Client: The binder is meant to cover a patch of strands and neighbouring loops on a YdhG-like domain-containing protein from Microbacteriaceae.

The target is: MRAKVTSVDEFLASLDPPQRGQVSALRRLILETAPGLVEHIKWNSPSYVHDGVDRLTMRVRHGAHPVQLILHMDTARAEDRQGRPVMPDDGGLVRWVSDIRGVVTIESSMLTGSGTDLSRVIGRRLRTR

The starting minibinder, 63 residues long, is: SRQEIIRALIKIAEISADRLEVIYDALEEAGDKSPEIQKLAKDLQESINALYEFVMDYEFGEL

Here is the predicted structure of the unmutated complex.
């Protein structure tokens, strides 16, 4: 169980080096994609606020678990678990758990050289309500 | 319903975390090193973290 952290810098410092590198690269990609996001800790994890609402949250577990990123953290908005996703995903990167909530399982190829697909997905999600 | 229970647990975890942070700040300010209070605070933080794991399971579609 991860000790309480109060900043993303503290969160990164708590990770083993390989995972720290991957999470650092994801953080960089997110902030380069949308520089106006407000970064903070929610549920002991890095989370990113757009227009006053948490829209991106990381899940970083121990061991061989991949890093995951959730797109849309609206716990108050009614979601339609049987509805069509609110946006297209040309690269097939998103596992939709409802019409508004999608999960990306992070792979190294998404974070290096051609992170353009992940950046496009993130940017589109932030522009979609 | 299951969704209502999960949302209640989320709220309890968030409120508890806020209160615990106030407690930690007060202990630090007072220089209070009581082993009993420190242990209780640590155990509560661990329970809050466990609730956050349930919240994450729900948000990531694993519940």
């Amino acid at each position: 169980m991860r000790a309480k952290v109060t900043s993303v810098d503290e969160f990164l410092a708590s990770l083993d080096p390989p995972q720290r590198g991957q999470v650092s690269a994801l953080r960089r990609l997110i902030l380069e994609t949308a520089p106006g996001l407000v970064e903070h800790i929610k549920w002991n994890s890095p989370s990113y606020v757009h227009d006053g609402v948490d829209r991106l949250t990381m899940r970083v577990r121990h061991g061989a678990h991949p890093v995951q990123l959730i797109l849309h953290m609206d716990t108050a908005r009614a979601e339609d678990r049987q509805g069509r996703p609110v946006m297209p995903d040309d690269g097939g990167l998103v596992r939709w758990v409802s019409d508004i909530r999608g999960v990306v399982t992070i792979e190294s190829s998404m974070l290096t050289g051609s992170g353009t697909d992940l950046s496009r997905v993130i940017g589109r999600r932030l522009r979609t309500r | 319903s299951r969704q209502e229970i999960i949302r209640a647990l989320i709220k309890i975890a968030e409120i508890s975390a806020d209160r615990l942070e106030v407690i930690y700040d007060a202990l630090e300010e007072a220089g209070d090193k009581s082993p009993e209070i420190q242990k209780l605070a640590k155990d509560l933080q661990e329970s809050i973290n466990a609730l956050y794991e349930f919240v994450m399971d729900y948000e990531f579609g694993e519940l």

Consultant: Every structure and binding outcome here is predicted from models of the two proteins together, with nothing measured. Edited positions always belong to the binder.

Client: Would you expect Y to N at position 52, E to D at 59 and F to E at 60 to destabilise the complex?

Consultant: Yes, it is likely destabilised. The second helix loses two aromatic rings, but neither the start nor this variant docks reliably, so contacts cannot explain the result.

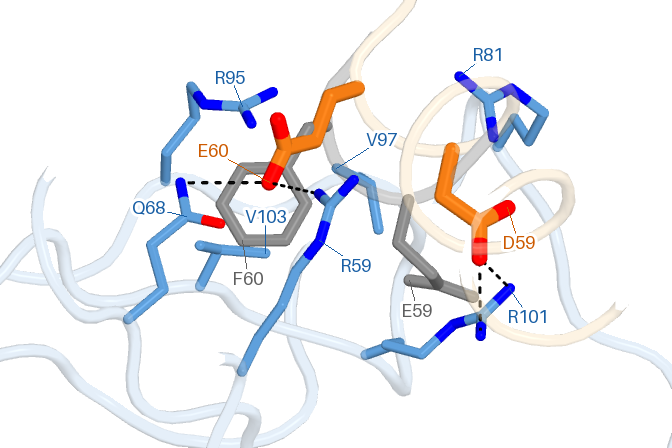
F to E at position 60 and E to D at 59 near target R59 and R101, with the old binder laid onto the new pose (old side chains gray, new orange, target blue). In every panel, a dashed line is a polar contact in that particular model; some don't hold up in repeat predictions, and the text doesn't count them.

Client: How would Y to M at position 52 and V to F at 55 change the interaction?

Consultant: They would likely weaken it. Again the binder's placement is too uncertain to say why, and the start remains the best design so far.

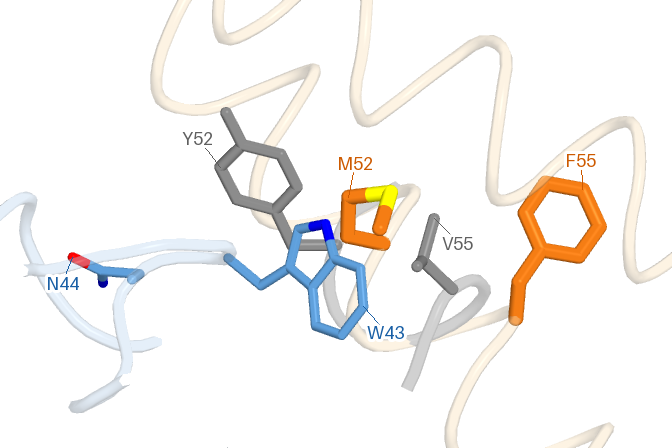
Y to M at position 52 and V to F at 55, near target W43 and N44.

Client: Following E to N at position 21 and F to T at 60, how does binding compare?

Consultant: It is predicted to improve, making this the best design so far. The binder now has a well-defined position. Its N21 hydrogen-bonds to target K4, while its T60 hydrogen-bonds to target R59, rests against I70 and V103, and makes a backbone hydrogen bond with R95. Threonine's hydroxyl and methyl plausibly suit that mixed surface, though neither edit is isolated.

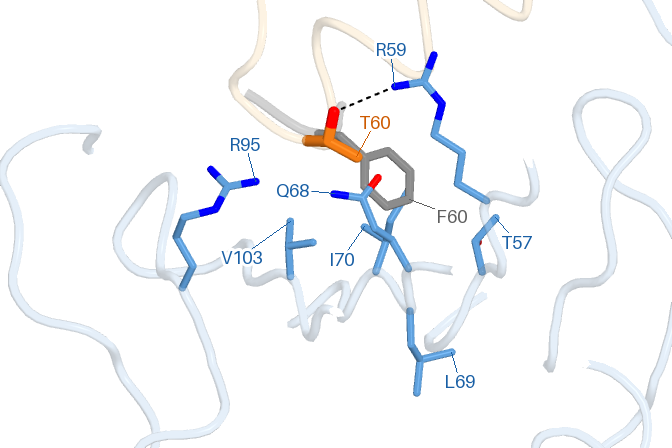
F to T at position 60, near target R59, I70, R95 and V103.

Client: Would E to D at position 53, E to R at 59 and E to S at 62 destabilise that complex?

Consultant: Yes, probably, and its arrangement becomes uncertain. Binder E53 otherwise forms a salt bridge with target R59, binder E59 with R101, and binder E62 with R59 and R61. Removing negative charge among these arginines may be the cost.

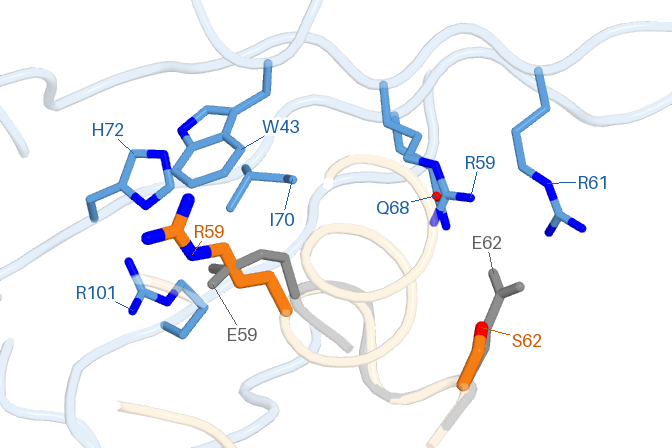
E to R at position 59 and E to S at 62, near target R59, R61 and R101.

Client: What would Q to Y at position 3, Y to I at 58 and G to I at 61 do to the interaction?

Consultant: They would likely weaken it greatly, leaving no dependable placement. Before the edits, binder Q3 touches target E79, and binder Y58 hydrogen-bonds to E79 and lies against R101. Isoleucine lacks that hydroxyl, and may also restrict the loop at 61.

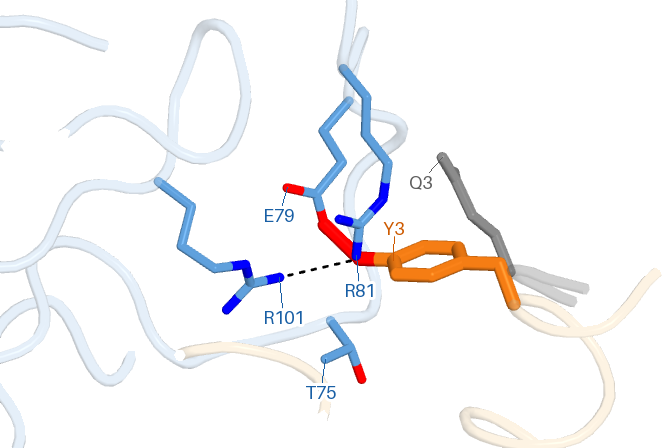
Q to Y at position 3, near target E79 and R81.

Client: After Q to S at position 45, N to Y at 49 and D to P at 57, how does binding compare?

Consultant: It is predicted to be far worse, with no settled pose. Binder Q45 and N49 otherwise meet the target's N-terminal stretch, and binder D57 pairs with target R59. Proline removes that charge and may distort the helix.

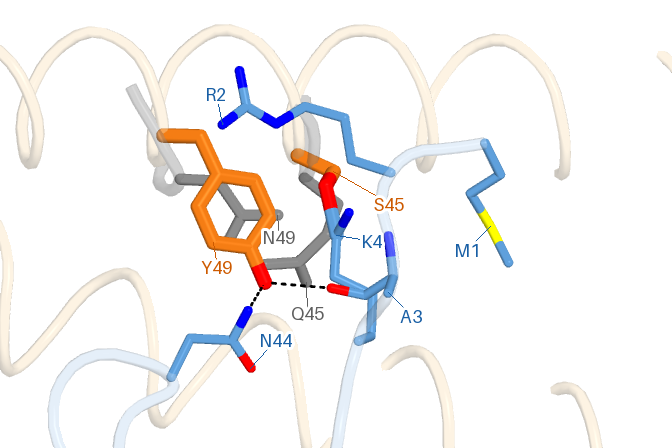
N to Y at position 49 and Q to S at 45, near target M1, R2 and K4.

Client: Would you expect Y to V at position 52, T to L at 60 and G to Y at 61 to destabilise the complex?

Consultant: Yes, likely severely, and the docking becomes unreliable. Valine lacks the ring that lies against target W43 and N44, and leucine lacks a hydroxyl for target R59. Tyrosine might also crowd the loop.

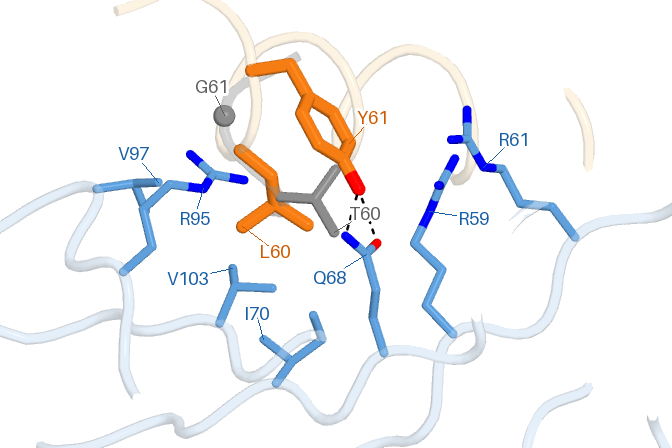
T to L at position 60 and G to Y at 61, near target R59, R95 and V97.

Client: How would I to T at position 10, E to L at 46 and E to D at 53 change the interaction?

Consultant: They likely wouldn't change it, and are not kept. Binder T10 still meets target W43, while position 46 loses only a glancing contact. The shorter D53 gives up its salt bridge to target R59, but keeps the backbone hydrogen bond and touches target M1.

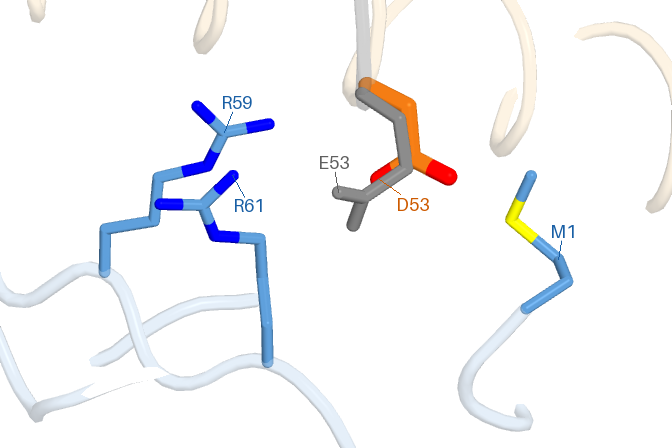
E to D at position 53, near target M1 and R59.

Client: Following Q to R at position 3, D to W at 57 and E to L at 59, how does binding compare?

Consultant: It is predicted to be comparable, so the best design so far stands. Salt bridges to target R59 and R101 disappear, and binder R3 approaches the like-charged target R81. Leucine preserves packing against target W43, I70 and R101, but the contacts don't fully explain this tolerance.

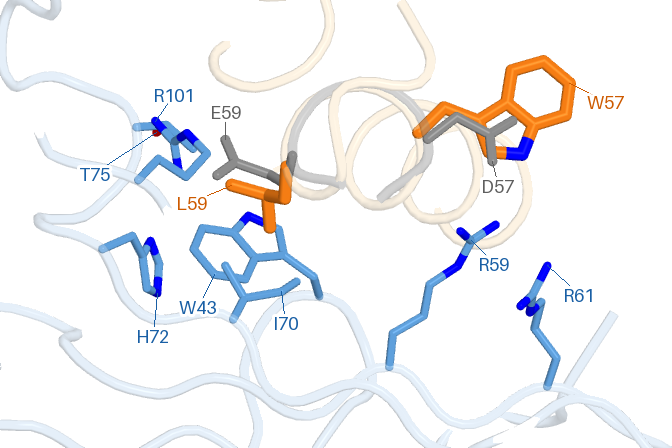
E to L at position 59 and D to W at 57, near target W43, R59 and R101.

Client: Would A to G at position 50, E to K at 53 and E to R at 62 destabilise the complex?

Consultant: Yes, a large loss is expected, with no clear docking. Two acids that pair with target R59, one also with R61, turn positive and presumably repel them. Glycine may loosen the helix too.

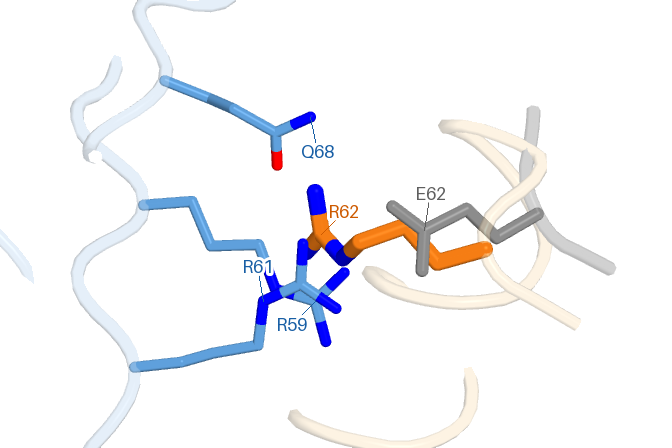
E to R at position 62 near target R59 and R61, with the variant laid onto the earlier pose.

Client: How would Q to E at position 3, E to D at 14 and E to I at 28 affect the interaction?

Consultant: They would likely strengthen it greatly, and this becomes the best design so far. Position 3 trades contact with target E79 for a salt bridge with R81. Binder D14 keeps the hydrogen bond to target W43, and position 28 still has no lasting contact. Elsewhere, binder Y24 and D25 engage target K4, and binder E59 hydrogen-bonds to target H72, while some other contacts lapse. The new charge pairs plausibly help, but no single edit can be credited.

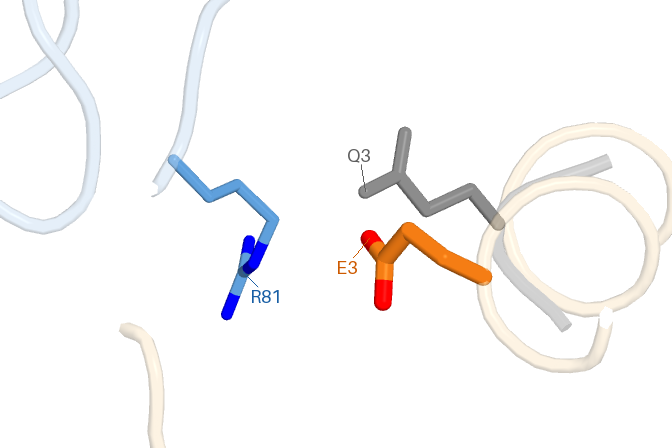
Q to E at position 3 near target R81, with the old binder laid onto the new pose.

Client: After D to L at position 25, M to Q at 56 and D to E at 57, how does binding compare with that design?

Consultant: It is predicted to be much worse. Position 25 loses its salt bridge to target K4, and 57 its bridge to R59. Binder Q56 still packs against target W43 and R59 and adds a hydrogen bond to S45, apparently without making up the loss.

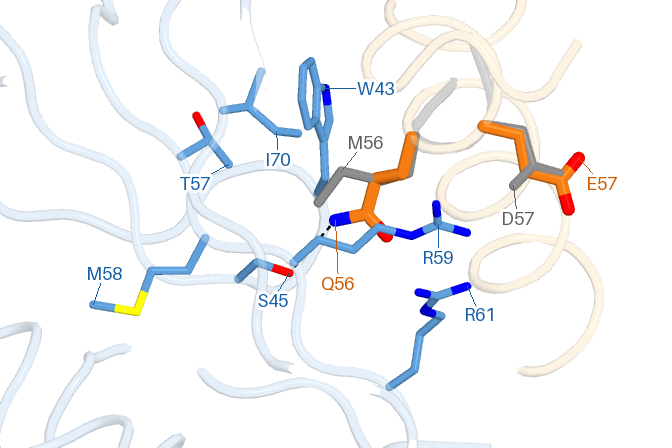
M to Q at position 56 and D to E at 57, near target W43, S45 and R59.

Client: Would you expect D to N at position 14 and N to H at 49 to destabilise the complex?

Consultant: No, stability likely stays the same, and neither edit is kept. Binder N14 still hydrogen-bonds to target W43, suggesting that charge is unnecessary there. Binder H49 stays against target M1 but drops the hydrogen bond to R2's backbone.

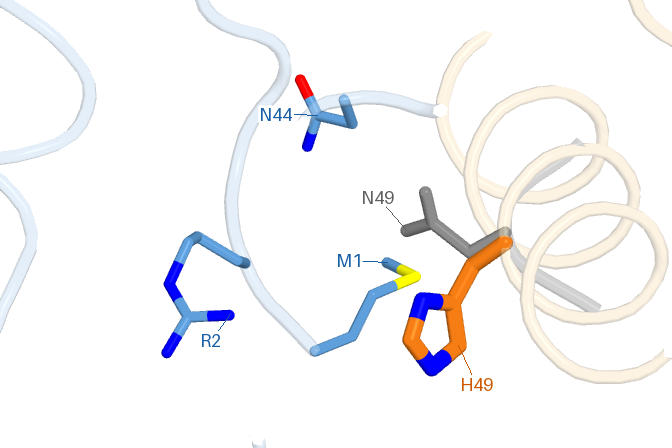
N to H at position 49, near target M1 and R2.

Client: How would E to L at positions 46 and 59 change the interaction?

Consultant: They likely wouldn't, so both glutamates stay. Binder L46 still touches target M1. Binder L59 loses the salt bridge to target R101 and the hydrogen bond to H72, yet packs against both, plus W43 and I70. Packing may substitute for charge here.

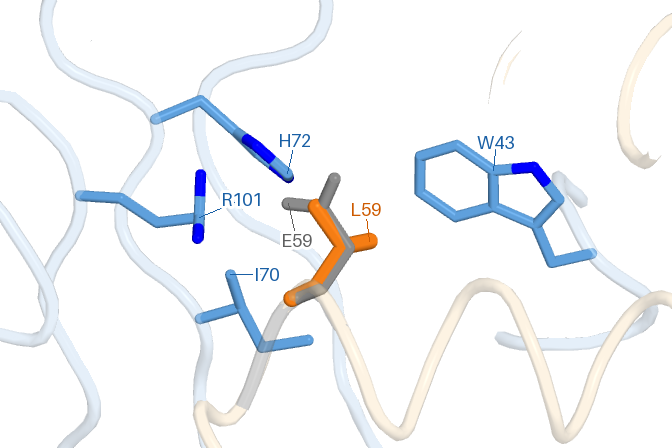
E to L at position 59, near target W43, I70, H72 and R101.

Client: Following D to L at position 14, D to W at 57 and Y to D at 58, how does binding compare?

Consultant: It is expected to be worse. Binder L14 touches target W43 without hydrogen-bonding, and W57 only grazes target R59. Binder D58 gains a salt bridge to target R81, which seemingly cannot offset these changes and the loss of tyrosine's side-chain contacts with E79 and R101.

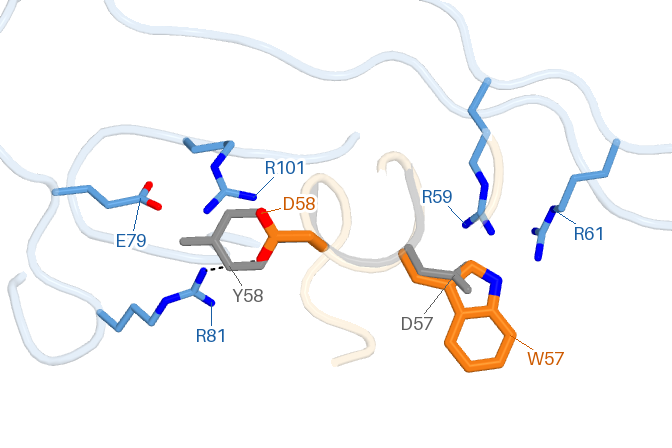
Y to D at position 58 and D to W at 57, near target R59, R81 and R101.

Client: Would D to Y at positions 25 and 57, with G to Y at 61, destabilise the complex?

Consultant: Yes, likely by a wide margin, and the binder has no reliable placement. The acids facing target K4 and R59 are gone, and a ring may fit poorly where glycine skims target R95, V97 and R101.

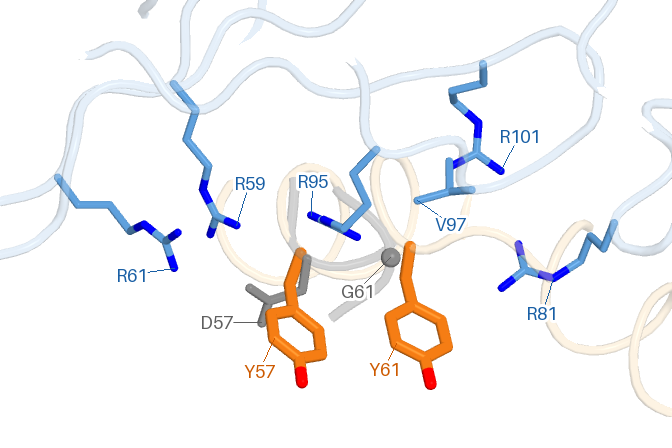
G to Y at position 61 and D to Y at 57 near target R59 and R95, with the variant laid onto the earlier pose.

Client: What would Y to M at position 52, Y to F at 58 and E to K at 62 do to the interaction?

Consultant: They would likely weaken it sharply. Binder M52 still meets target W43 and N44, but F58 loses tyrosine's side-chain hydrogen bonds to target E79 and R101. Binder K62 replaces salt bridges with a like charge beside target R61. Both losses could matter.

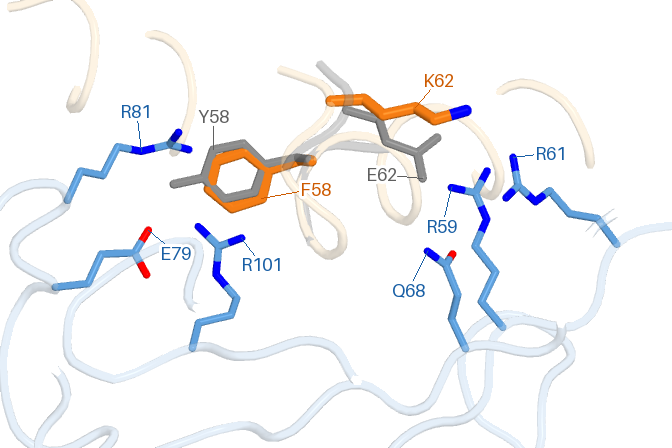
Y to F at position 58 and E to K at 62, near target R61, E79 and R101.

Client: After E to Q at position 3, Y to K at 24 and Q to F at 45, how does binding compare?

Consultant: It is predicted to be far worse. Binder Q3 touches target R81 without a salt bridge, while target K4 loses the packing from position 24 and the hydrogen bond from binder N21. Binder F45 reaches target R2 as well as M1, apparently too little to compensate.

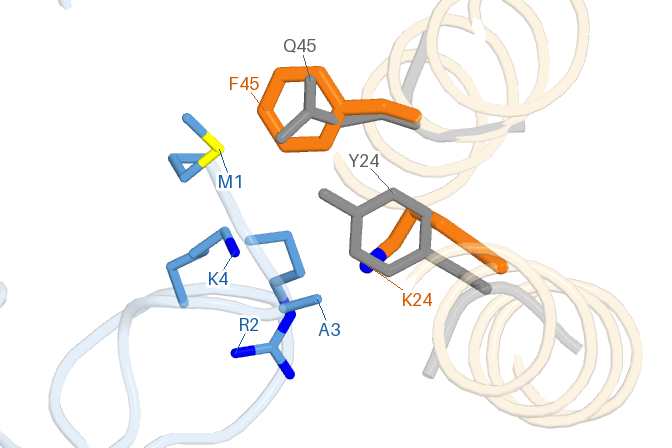
Q to F at position 45 and Y to K at 24, near target M1, R2 and K4.

Client: Would N to S at position 21 and E to D at 53 destabilise the complex?

Consultant: No, stability is likely unchanged, and the edits are not kept. Binder S21 only brushes target K4, losing the hydrogen bond. Position 53 switches its salt bridge from target R59 to R2, perhaps an even exchange.

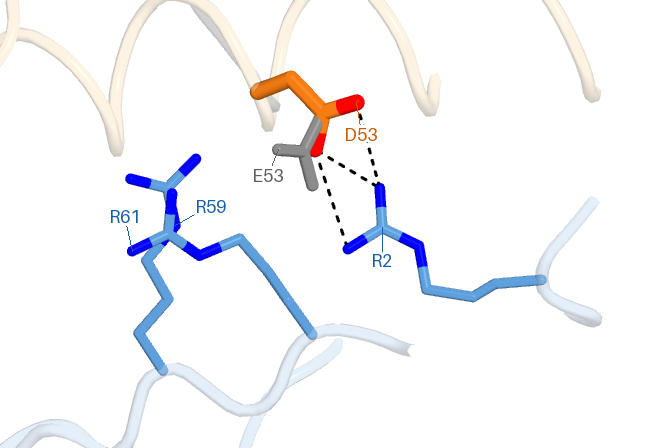
E to D at position 53, near target R2 and R59.

Client: Which design ranks highest overall?

Consultant: The one carrying Q to E at position 3, E to D at 14, E to N at 21, E to I at 28 and F to T at 60. It has a confidently modelled interface and is predicted to bind far better than the start.

Its sequence is: SREEIIRALIKIADISADRLNVIYDALIEAGDKSPEIQKLAKDLQESINALYEFVMDYETGEL

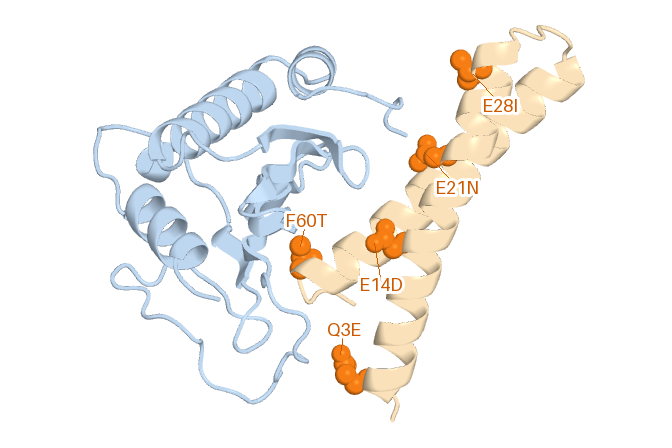
The whole final complex, with the target pale blue, the binder pale orange and side chains that differ from the start as orange spheres.

Client: What does this target want from a binder?

Consultant: The predictions favor acids facing its positive residues: binder E3 at target R81, D25 at K4, D57 at R59, and E62 at R59 and R61. They also favor binder Y52, V55 and M56 against target W43, binder Y24 against target K4, tyrosine with its hydroxyl at 58, and the small, partly polar threonine at 60. Binder position 14 accepts aspartate or asparagine, 46 and 59 accept leucine, and 53 accepts either acid.

They disfavor variants with positive charge at 24, 53, 59 or 62, proline at 57, or bulk replacing glycine at 61. Because the edits come in groups, each of these preferences remains an inference.